# Fitting a nanobody to a Campylobacter DsbA-family protein

This site on a thioredoxin-like DsbA-family protein from Campylobacter mixes acidic loops with nonpolar side chains. A binder must cover greasy surface without stripping nearby carboxylates of water and leaving them unpartnered.

Target sequence: MKKIFISSLLSSSLLFGALSDAEILQVFEGGDEELKYTIDSRKNLPNTNFEEIKIKMSDGENSAYIALYSDGAYIFPDVIDIKNKISYLANFENAQAKIAIENATKKLGELIKSIPKDNIISIGNDKNKETKYLFTDPDCPYCRQDLELIEAKLKSTNLKIILAPVSNHGIPAIKKSIAILNEAKSAKNDTAKIKILRKYFDPNAKEPNMISQEEIDKFKAQVDKIFTTGAVRGVPMLIDAKTLGL

Starting nanobody: EVQLVESGGGVVQPGGSLRLSCAASGFTLREYNVYWYRQAAGIERELIASILGGSLLRYVDSVKGRFTISRDNSENTMYLQMNSLRAEDTGLYYCAAKLTPLWRRIWGSNQEYWGQGTLVTVSS

The predicted pose of the binder on its target:
């Protein structure tokens, strides 16, 4: 009783063994949460009698994929190849996770195109070097350590720095980020920009004054959008512009 | 022996963060949809976040962008990362696990488990 059993009462003349889409989806009948299930694809697993059945699960706003396996008569939650030490379900789930990261990365790339240029600090302009985006936070200890290495990074890359203070650092980190951006507008060269970053990333840096609530709200909204993409899971984060489609 | 146990609650200032954990023992969390609920004083328990089918994330509007539900099946544990906390987030936070439709059919039963709750207080 631990296996889902789909009746094979369709007759012996149907000994080709495949369960129909409708029969497979019966597994989800009586489900809660008002989810809709559809068969997305079915593929044979090479050198086996099993197929992998990819099923789309949706609530109308969000969707995800799950897998089931079948030998034509029974449905299984996984197939494990002992000889090659493969779980087909684990491989499916890892592939879905990779797709989710790729989609989040595309969303981040599109979001960055809408960020005002004044909110991105560009350091390095060597057309023979690749460009990387750095997401960072003036109150993050690892981001402070990372900033110490900026000259080394610049030997091989141009940098586009986006300040994305994590929510638990609160309003002070937001204010420091706005101050960095405001001062960077007047910076004459890359050395000046680095000095500004180091000034506000210093653990003893004073919290800036005279930043309006409107500025705070606008910058916070930008940071919230960045984290909502799911692509920036922590700071510091360095990512190739090409990966972002930029 | 079969239980969900929350931890990580406490007192925090507005704008602060907390990370709640909910460890499952005696059953395999992977087979379950997972949920976080909260209950403010005098109000019915409210679902705030869930993972359905292992990967479908849902949030109520009041926590979107601030809270993140996650799970680690190798540790048999689910989490709630709460950022930008507000006074209105004060309450008891409960984790729950409810068997997915597939696993309900496999086990022939409809199992669900609840934690006892962990208190989160957001005050200045």
């Amino acid at each position: 009783m631990k296996k889902i059993f789909i009746s094979s009462l369709l007759s012996s003349s149907l000994l080709f063994g495949a369960l129909s889409d409708a029969e497979i989806l019966q597994v989800f009948e009586g489900g809660d949460e008002e989810l809709k299930y559809t068969i997305d694809s079915r593929k044979n697993l090479p050198n086996t009698n099993f197929e992998e059945i990819k099923i789309k699960m949706s609530d109308g706003e969000n969707s995800a994929y799950i897998a089931l396996y079948s030998d034509g008569a029974y449905i299984f939650p996984d197939v494990i190849d002992i000889k090659n030490k493969i779980s087909y379900l684990a491989n499916f789930e890892n592939a879905q996770a990779k797709i989710a990261i790729e989609n989040a990365t595309k969303k981040l790339g599109e979001l960055i195109k809408s960020i005002p240029k004044d909110n991105i600090i560009s350091i390095g302009n060597d057309k023979n070097k690749e460009t990387k985006y750095l997401f960072t936070d003036p109150d993050c200890p690892y981001c402070r350590q990372d900033l110490e290495l900026i000259e080394a990074k610049l030997k091989s890359t141009n940098l586009k720095i986006i300040l994305a203070p994590v929510s638990n650092h609160g309003i002070p980190a937001i204010k420091k980020s706005i101050a960095i951006l405001n001062e960077a507008k007047s910076a004459k060269n890359d050395t000046a920009k680095i000095k500004i970053l180091r000034k506000y990333f210093d653990p003893n840096a004073k919290e800036p004054n005279m930043i309006s609530q409107e500025e705070i709200d606008k910058f916070k909204a930008q940071v919230d959008k960045i984290f909502t993409t799911g692509a920036v899971r922590g700071v510091p984060m360095l990512i190739d512009a090409k990966t972002l489609g930029l | 022996e079969v239980q969900l146990v929350e931890s990580g609650g406490g007192v925090v200032q507005p704008g602060g963060s907390l990370r709640l954990s909910c460890a499952a023992s005696g059953f395999t969390l992977r087979e379950y949809n997972v949920y976080w609920y909260r209950q403010a004083a005098g109000i019915e328990r409210e679902l705030i976040a869930s993972i359905l089918g292992g990967s479908l994330l849902r949030y109520v509007d009041s926590v979107k962008g601030r809270f993140t539900i996650s799970r680690d099946n190798s540790e048999n544990t689910m989490y709630l990362q709460m950022n930008s906390l507000r006074a209105e987030d004060t309450g008891l936070y409960y984790c729950a696990a409810k068997l997915t439709p597939l696993w309900r059919r496999i086990w022939g039963s409809n199992q669900e488990y609840w934690g006892q709750g962990t208190l989160v207080t957001v005050s200045s």

All structures and outcomes here come from comparing computed models, not from measurement. Each trial mutates the parent sequence, the best design so far. Numbering runs sequentially along each chain rather than following an antibody scheme.

## Trial 1

Q: Binder Tyr35 hydrogen-bonds to target Glu33, Arg58 pairs with target Asp59, and Pro101 and Arg105 cover target Gln26 through Phe28. What does Y35N/R58N/P101H/R105V do?

A: It is predicted to be severely damaging. No reliable pose emerges, perhaps because several contacts are disturbed at once.

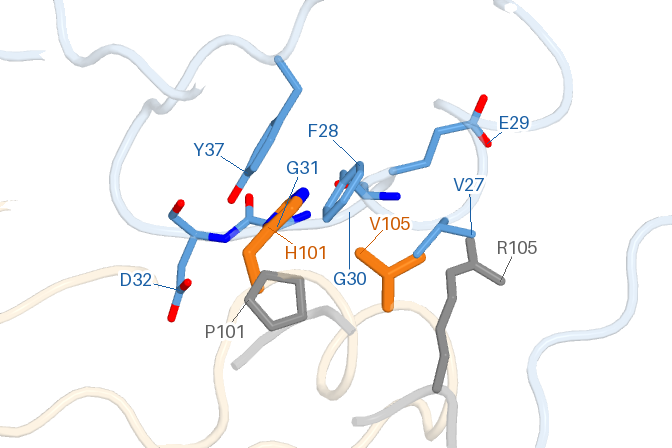
P101H/R105V overlaid on the parent pose near target Val27 and Phe28, with old side chains gray, new ones orange and target residues blue. Only one of the repeated predictions is pictured each time, with dashes for its possible hydrogen bonds; some don't hold up in repeat predictions, and the text doesn't count them.

## Trial 2

Q: In CDR3, binder Leu102 rests against target Val27 and Leu68. How does L102S fare?

A: This lone mutation is expected to hurt greatly. The nanobody's placement becomes uncertain, probably because small, polar serine cannot cover that hydrophobic patch.

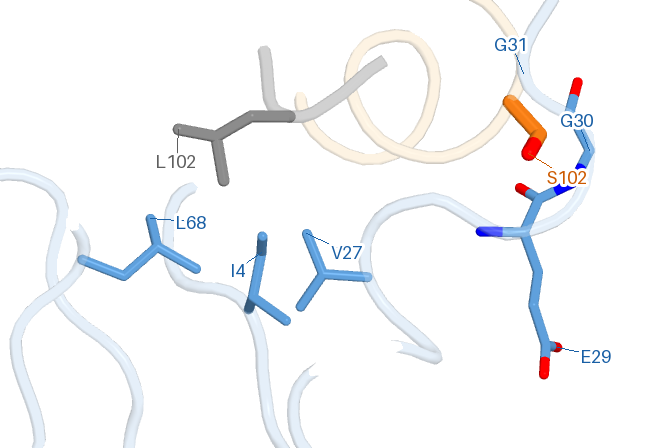
L102S overlaid on the parent pose near target Val27 and Leu68.

## Trial 3

Q: Binder Trp107, also in CDR3, has no lasting target contact. What about W107P?

A: The variant is inferior by the score and lacks a dependable pose. Contacts do not explain this, though proline may distort the loop.

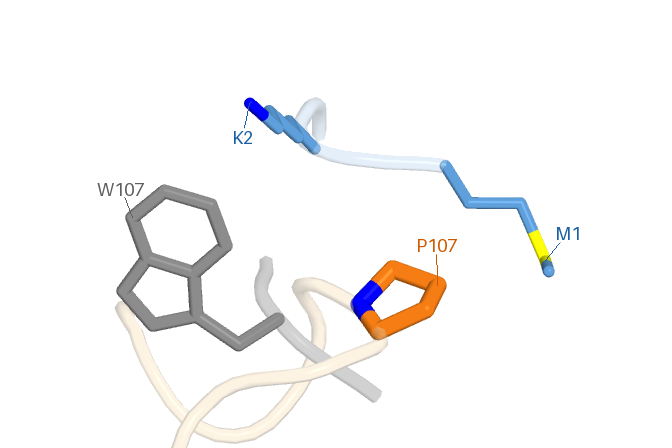
W107P overlaid on the parent pose near target Met1 and Lys2.

## Trial 4

Q: Binder Leu52 in CDR2 meets target Glu33 and Leu35, while Leu102 and Trp103 cover target Val27, Leu68 and Pro77. What follows from L52K/L102I/W103I?

A: The set is computed to be highly unfavorable, with no settled pose. Added charge or reshaped hydrophobic side chains could be responsible.

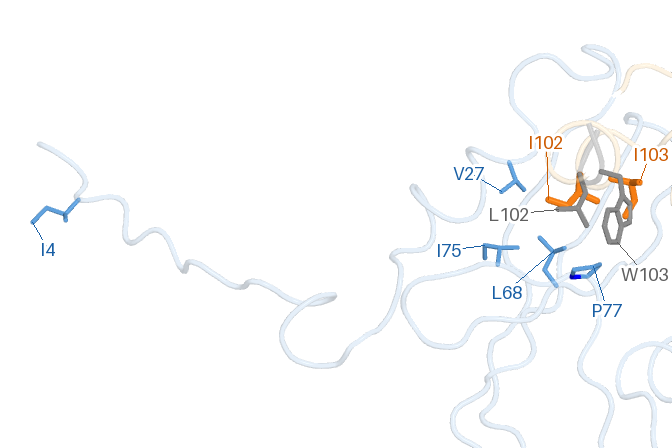
L102I/W103I with target Val27, Leu68 and Pro77.

## Trial 5

Q: Binder Arg105 lies against target Val27 and hydrogen-bonds to the backbone there and at Gln26. What does R105I do?

A: It is predicted to be advantageous and enters the parent sequence. Ile105 keeps the Val27 contact without the hydrogen bonds, suggesting that nonpolar coverage matters more here. Binder Arg58 gains packing against target Asp59, while Trp103 loses target Pro77.

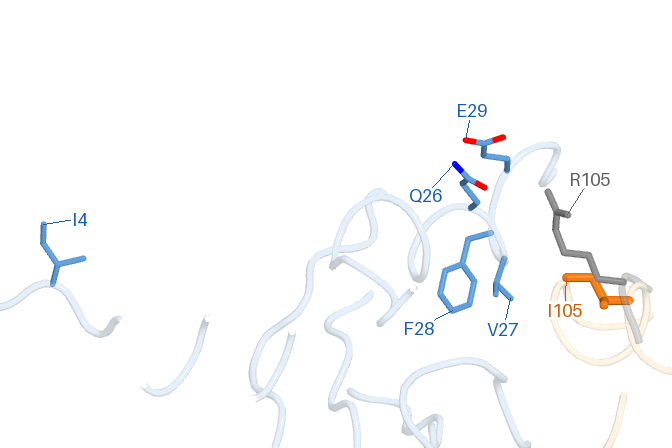
R105I with target Gln26 and Val27.

## Trial 6

Q: Binder Leu52 touches target Glu33 and Leu35, Arg58 pairs with target Glu33 and Asp59, and Ile105 covers target Val27. How does L52F/R58S/I105E compare?

A: By the score it is far inferior, and it cannot be placed reliably. Removing a cation and adding an anion plausibly suits this acidic site poorly.

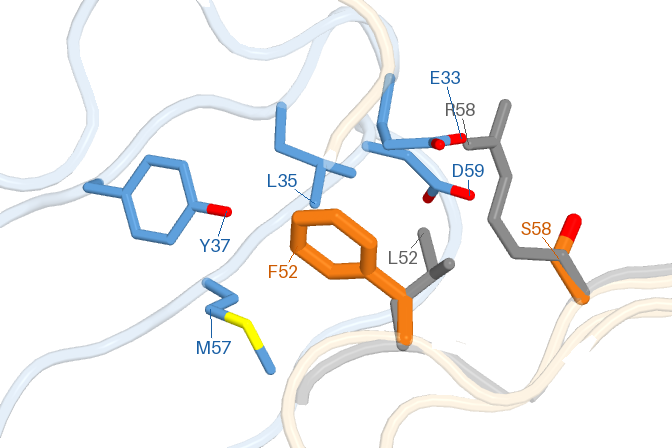
L52F/R58S overlaid on the parent pose near target Glu33, Leu35 and Asp59.

## Trial 7

Q: Binder Leu52 meets target Glu33 and Leu35, Arg104 grazes target Gly30 and Gly31, and binder Trp107 and Glu112 lack steady partners. What about L52Y/R104Q/W107R/E112K?

A: The combination is expected to help, and all four mutations carry forward. Tyr52 lies against target Asp32 and Leu35, while the other three make no lasting contact. Binder Tyr35 switches its hydrogen bond from target Glu33 to Asp32, and Arg58 loses its Glu33 salt bridge. Either this rearrangement or the more positive charge may contribute.

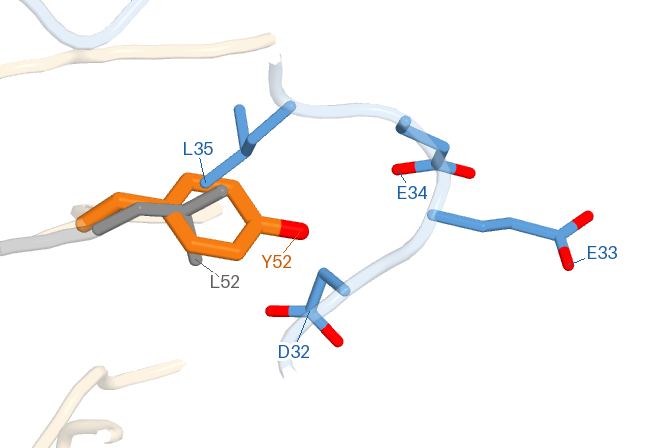
L52Y with target Asp32, Glu33 and Leu35.

## Trial 8

Q: Binder Leu57 brushes target Asn62, while binder Glu31 and Gln111 have no steady contact. What does E31D/L57K/Q111E change?

A: It is predicted to be tolerated without gain, so the parent sequence stays. The new residues remain peripheral, which may explain the tie, although binder Tyr35 loses its hydrogen bond to target Asp32.

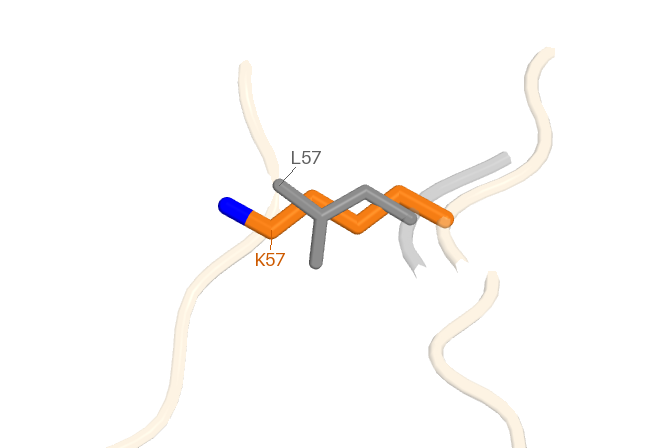
L57K, with no target residue close enough to draw.

## Trial 9

Q: Binder Tyr52 contacts target Asp32 and Leu35, Ile105 covers target Val27, and binder Gln104 and Arg107 lack steady partners. How does Y52L/Q104R/I105R/R107F fare?

A: It is computed to be strongly unfavorable. Arg104 forms a salt bridge with target Asp32, and Arg105 hydrogen-bonds to the backbone of target Gln26. Binder Leu52 and Tyr35 return to target Glu33, and Phe107 finds no partner. The added polar contacts apparently cannot offset undoing earlier gains.

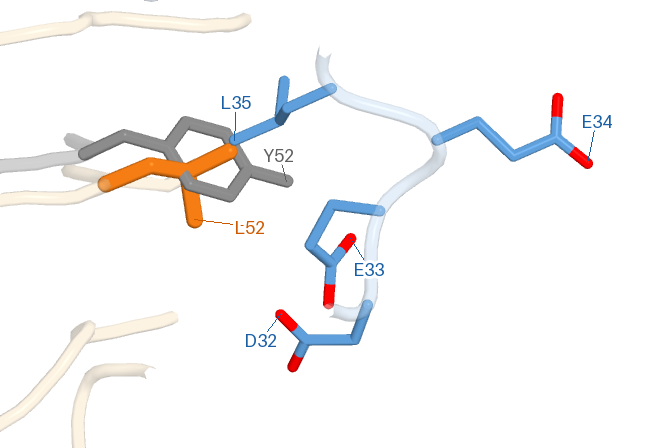
Y52L with target Asp32, Glu33 and Leu35.

## Trial 10

Q: Binder Tyr52 meets target Asp32 and Leu35, Leu56 covers target Met57 and Asn62 through Ala64, Leu57 grazes that asparagine, and Leu102 touches target Val27, Leu68 and Pro77. What about Y52F/L56Y/L57I/L102V?

A: Heavy damage is predicted, with no trustworthy pose. The leucine sites may be sensitive to shape, but no mutation is isolated.

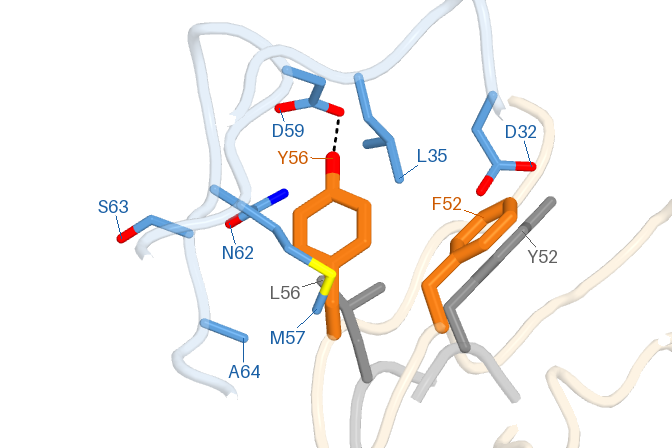
Y52F/L56Y with target Asp32, Leu35, Met57 and Asn62.

## Trial 11

Q: Binder Asn33 in CDR1 brushes target Asp32, Tyr52 meets target Asp32 and Leu35, and Pro101 rests on target Phe28. What does N33P/Y52L/P101N do?

A: It is expected to hurt badly, and the pose is unresolved. Adding one proline and removing another may reshape both loops.

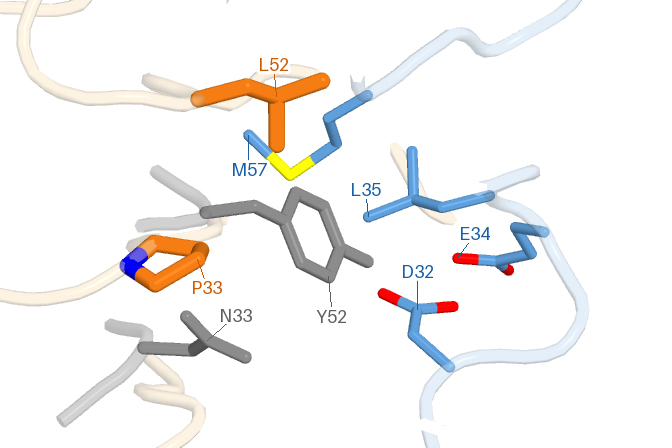
N33P/Y52L with target Asp32 and Leu35.

## Trial 12

Q: Binder Asn33 grazes target Asp32, Tyr52 contacts target Asp32 and Leu35, and binder Gly54 has no steady partner. How does N33D/Y52N/G54Q compare?

A: It is superior by the score and becomes the parent sequence. Asn52 hydrogen-bonds to target Asp32 and touches target Leu35 and Met57, while Gln54 skims target Glu93. Binder Arg58 gains contact with target Leu35, and binder Pro101 and Gln104 with target Gly30. Together these may outweigh the likely repulsion between binder Asp33 and target Asp32.

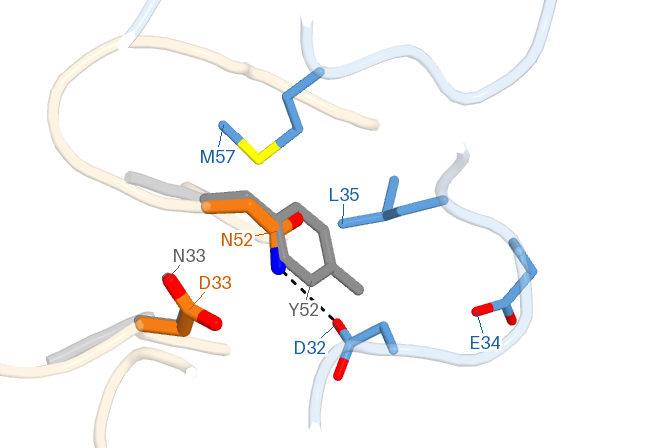
N33D/Y52N with target Asp32, Leu35 and Met57.

## Trial 13

Q: Binder Ile105 sits against target Val27. What follows from I105V?

A: The mutation is computed to be neutral, and the parent sequence keeps isoleucine. Valine still reaches Val27, so a smaller nonpolar group seems sufficient, though binder Pro101 loses target Gly30.

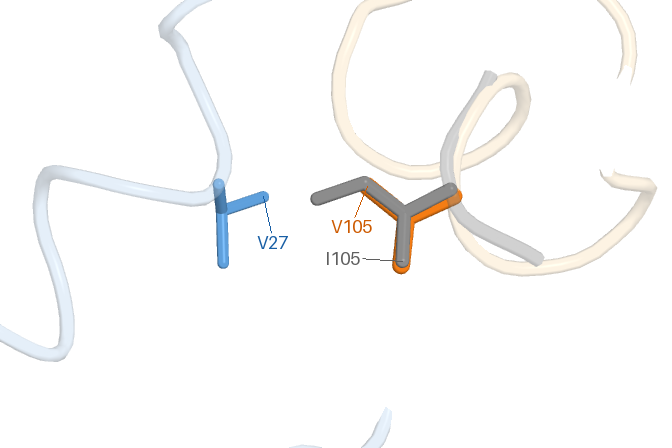
I105V with target Val27.

## Trial 14

Q: Binder Arg30 pairs with target Glu93, Gly53 grazes target Met57, and Leu56 and Leu102 occupy the patches around target Met57 and Val27, respectively. What about R30N/G53L/L56F/L102I?

A: The set is predicted to be very damaging and yields no credible pose. Crowding in CDR2, the lost salt bridge or altered branching at binder position 102 could each contribute.

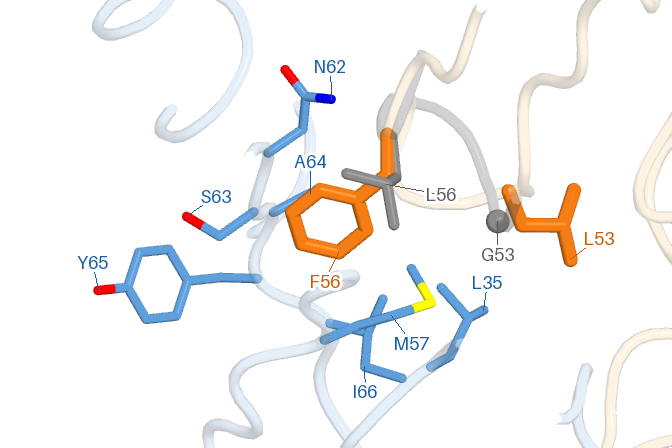
G53L/L56F overlaid on the parent pose near target Met57, Asn62 and Ala64.

## Trial 15

Q: Binder Gln54 skims target Glu93, Gln104 hydrogen-bonds to the backbone of target Gly30, and Ile105 covers target Val27. What does Q54G/Q104R/I105R do?

A: It is computed to be unfavorable. The pose shifts: Arg105 regains its backbone hydrogen bonds, Arg104 only brushes target Gly30 and Gly31, and Gly54 has no partner. Binder Tyr35 loses its bond to target Asp32, and Pro101 loses target Gly30. The long arginines may displace these neighboring contacts.

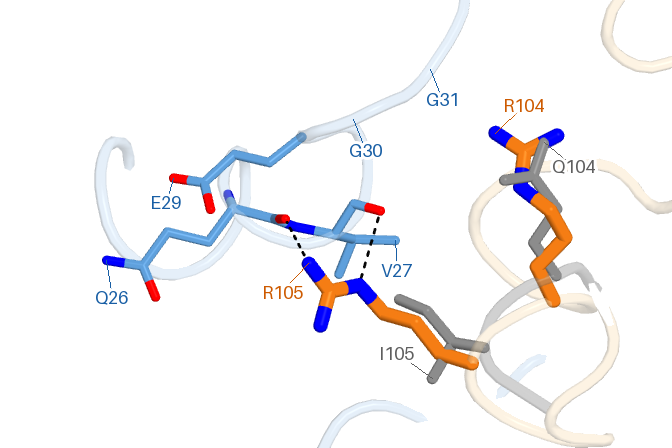
Q104R/I105R with target Gln26, Val27 and Gly30.

## Trial 16

Q: Binder Tyr35 hydrogen-bonds to target Asp32, Leu56 covers the target's Met57 patch, and Arg58 pairs with target Asp32, Glu34 and Asp59. How does Y35R/L56Y/R58L fare?

A: It is far inferior by the score, with no convincing placement. Leucine cannot replace those salt bridges, a plausible cause, although the other mutations may also matter.

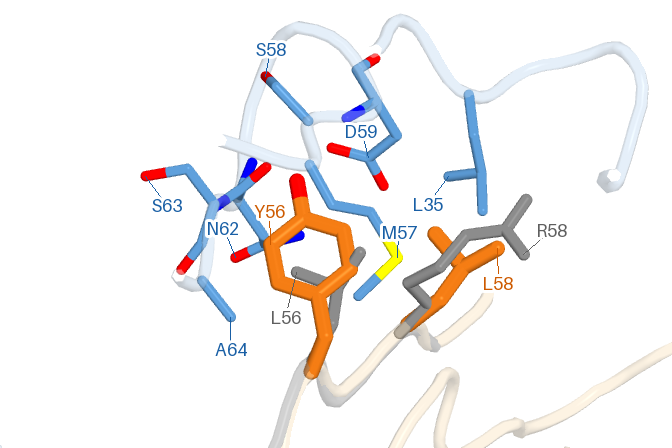
L56Y/R58L overlaid on the parent pose near target Leu35, Met57 and Asp59.

## What the target wants

The best design comes from trial 12 and carries N33D/L52N/G54Q/R104Q/R105I/W107R/E112K. It is far superior to the start by the score, and its interface is predicted with moderate confidence.

Final sequence: EVQLVESGGGVVQPGGSLRLSCAASGFTLREYDVYWYRQAAGIERELIASINGQSLLRYVDSVKGRFTISRDNSENTMYLQMNSLRAEDTGLYYCAAKLTPLWQIIRGSNQKYWGQGTLVTVSS

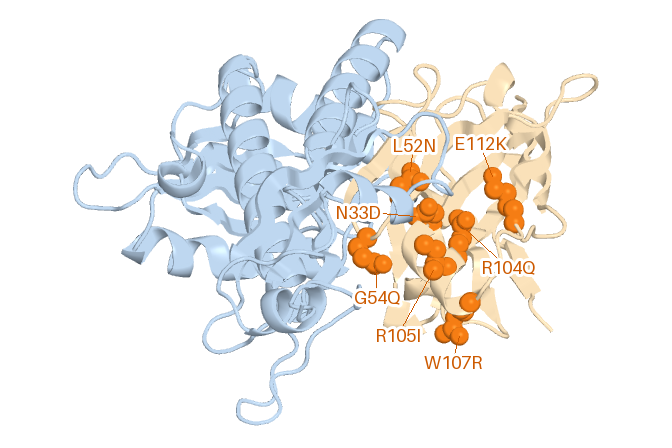
The final complex, with the target pale blue, the binder pale orange and side chains that differ from the start as orange spheres.

The predictions favor aliphatic side chains on the nonpolar patches: binder Leu102 against target Val27, Leu68 and Pro77, and isoleucine or valine at binder position 105 against target Val27. Single mutations support both. Grouped mutations also suggest keeping binder Leu56 on target Met57 and binder Pro101 on target Phe28.

At the acidic loops, the models favor binder Arg58 among the carboxylates, with Tyr35 and Asn52 donating hydrogen bonds to target Asp32. Binder Gln104 engages the backbone of target Gly30, while binder Arg30 and Lys64 pair with target Glu93 and Glu61.

They disfavor serine at binder position 102, arginine at 105 and proline at 107. Aromatics at 56 and replacements for Arg58 also look risky, though these appear only alongside other mutations.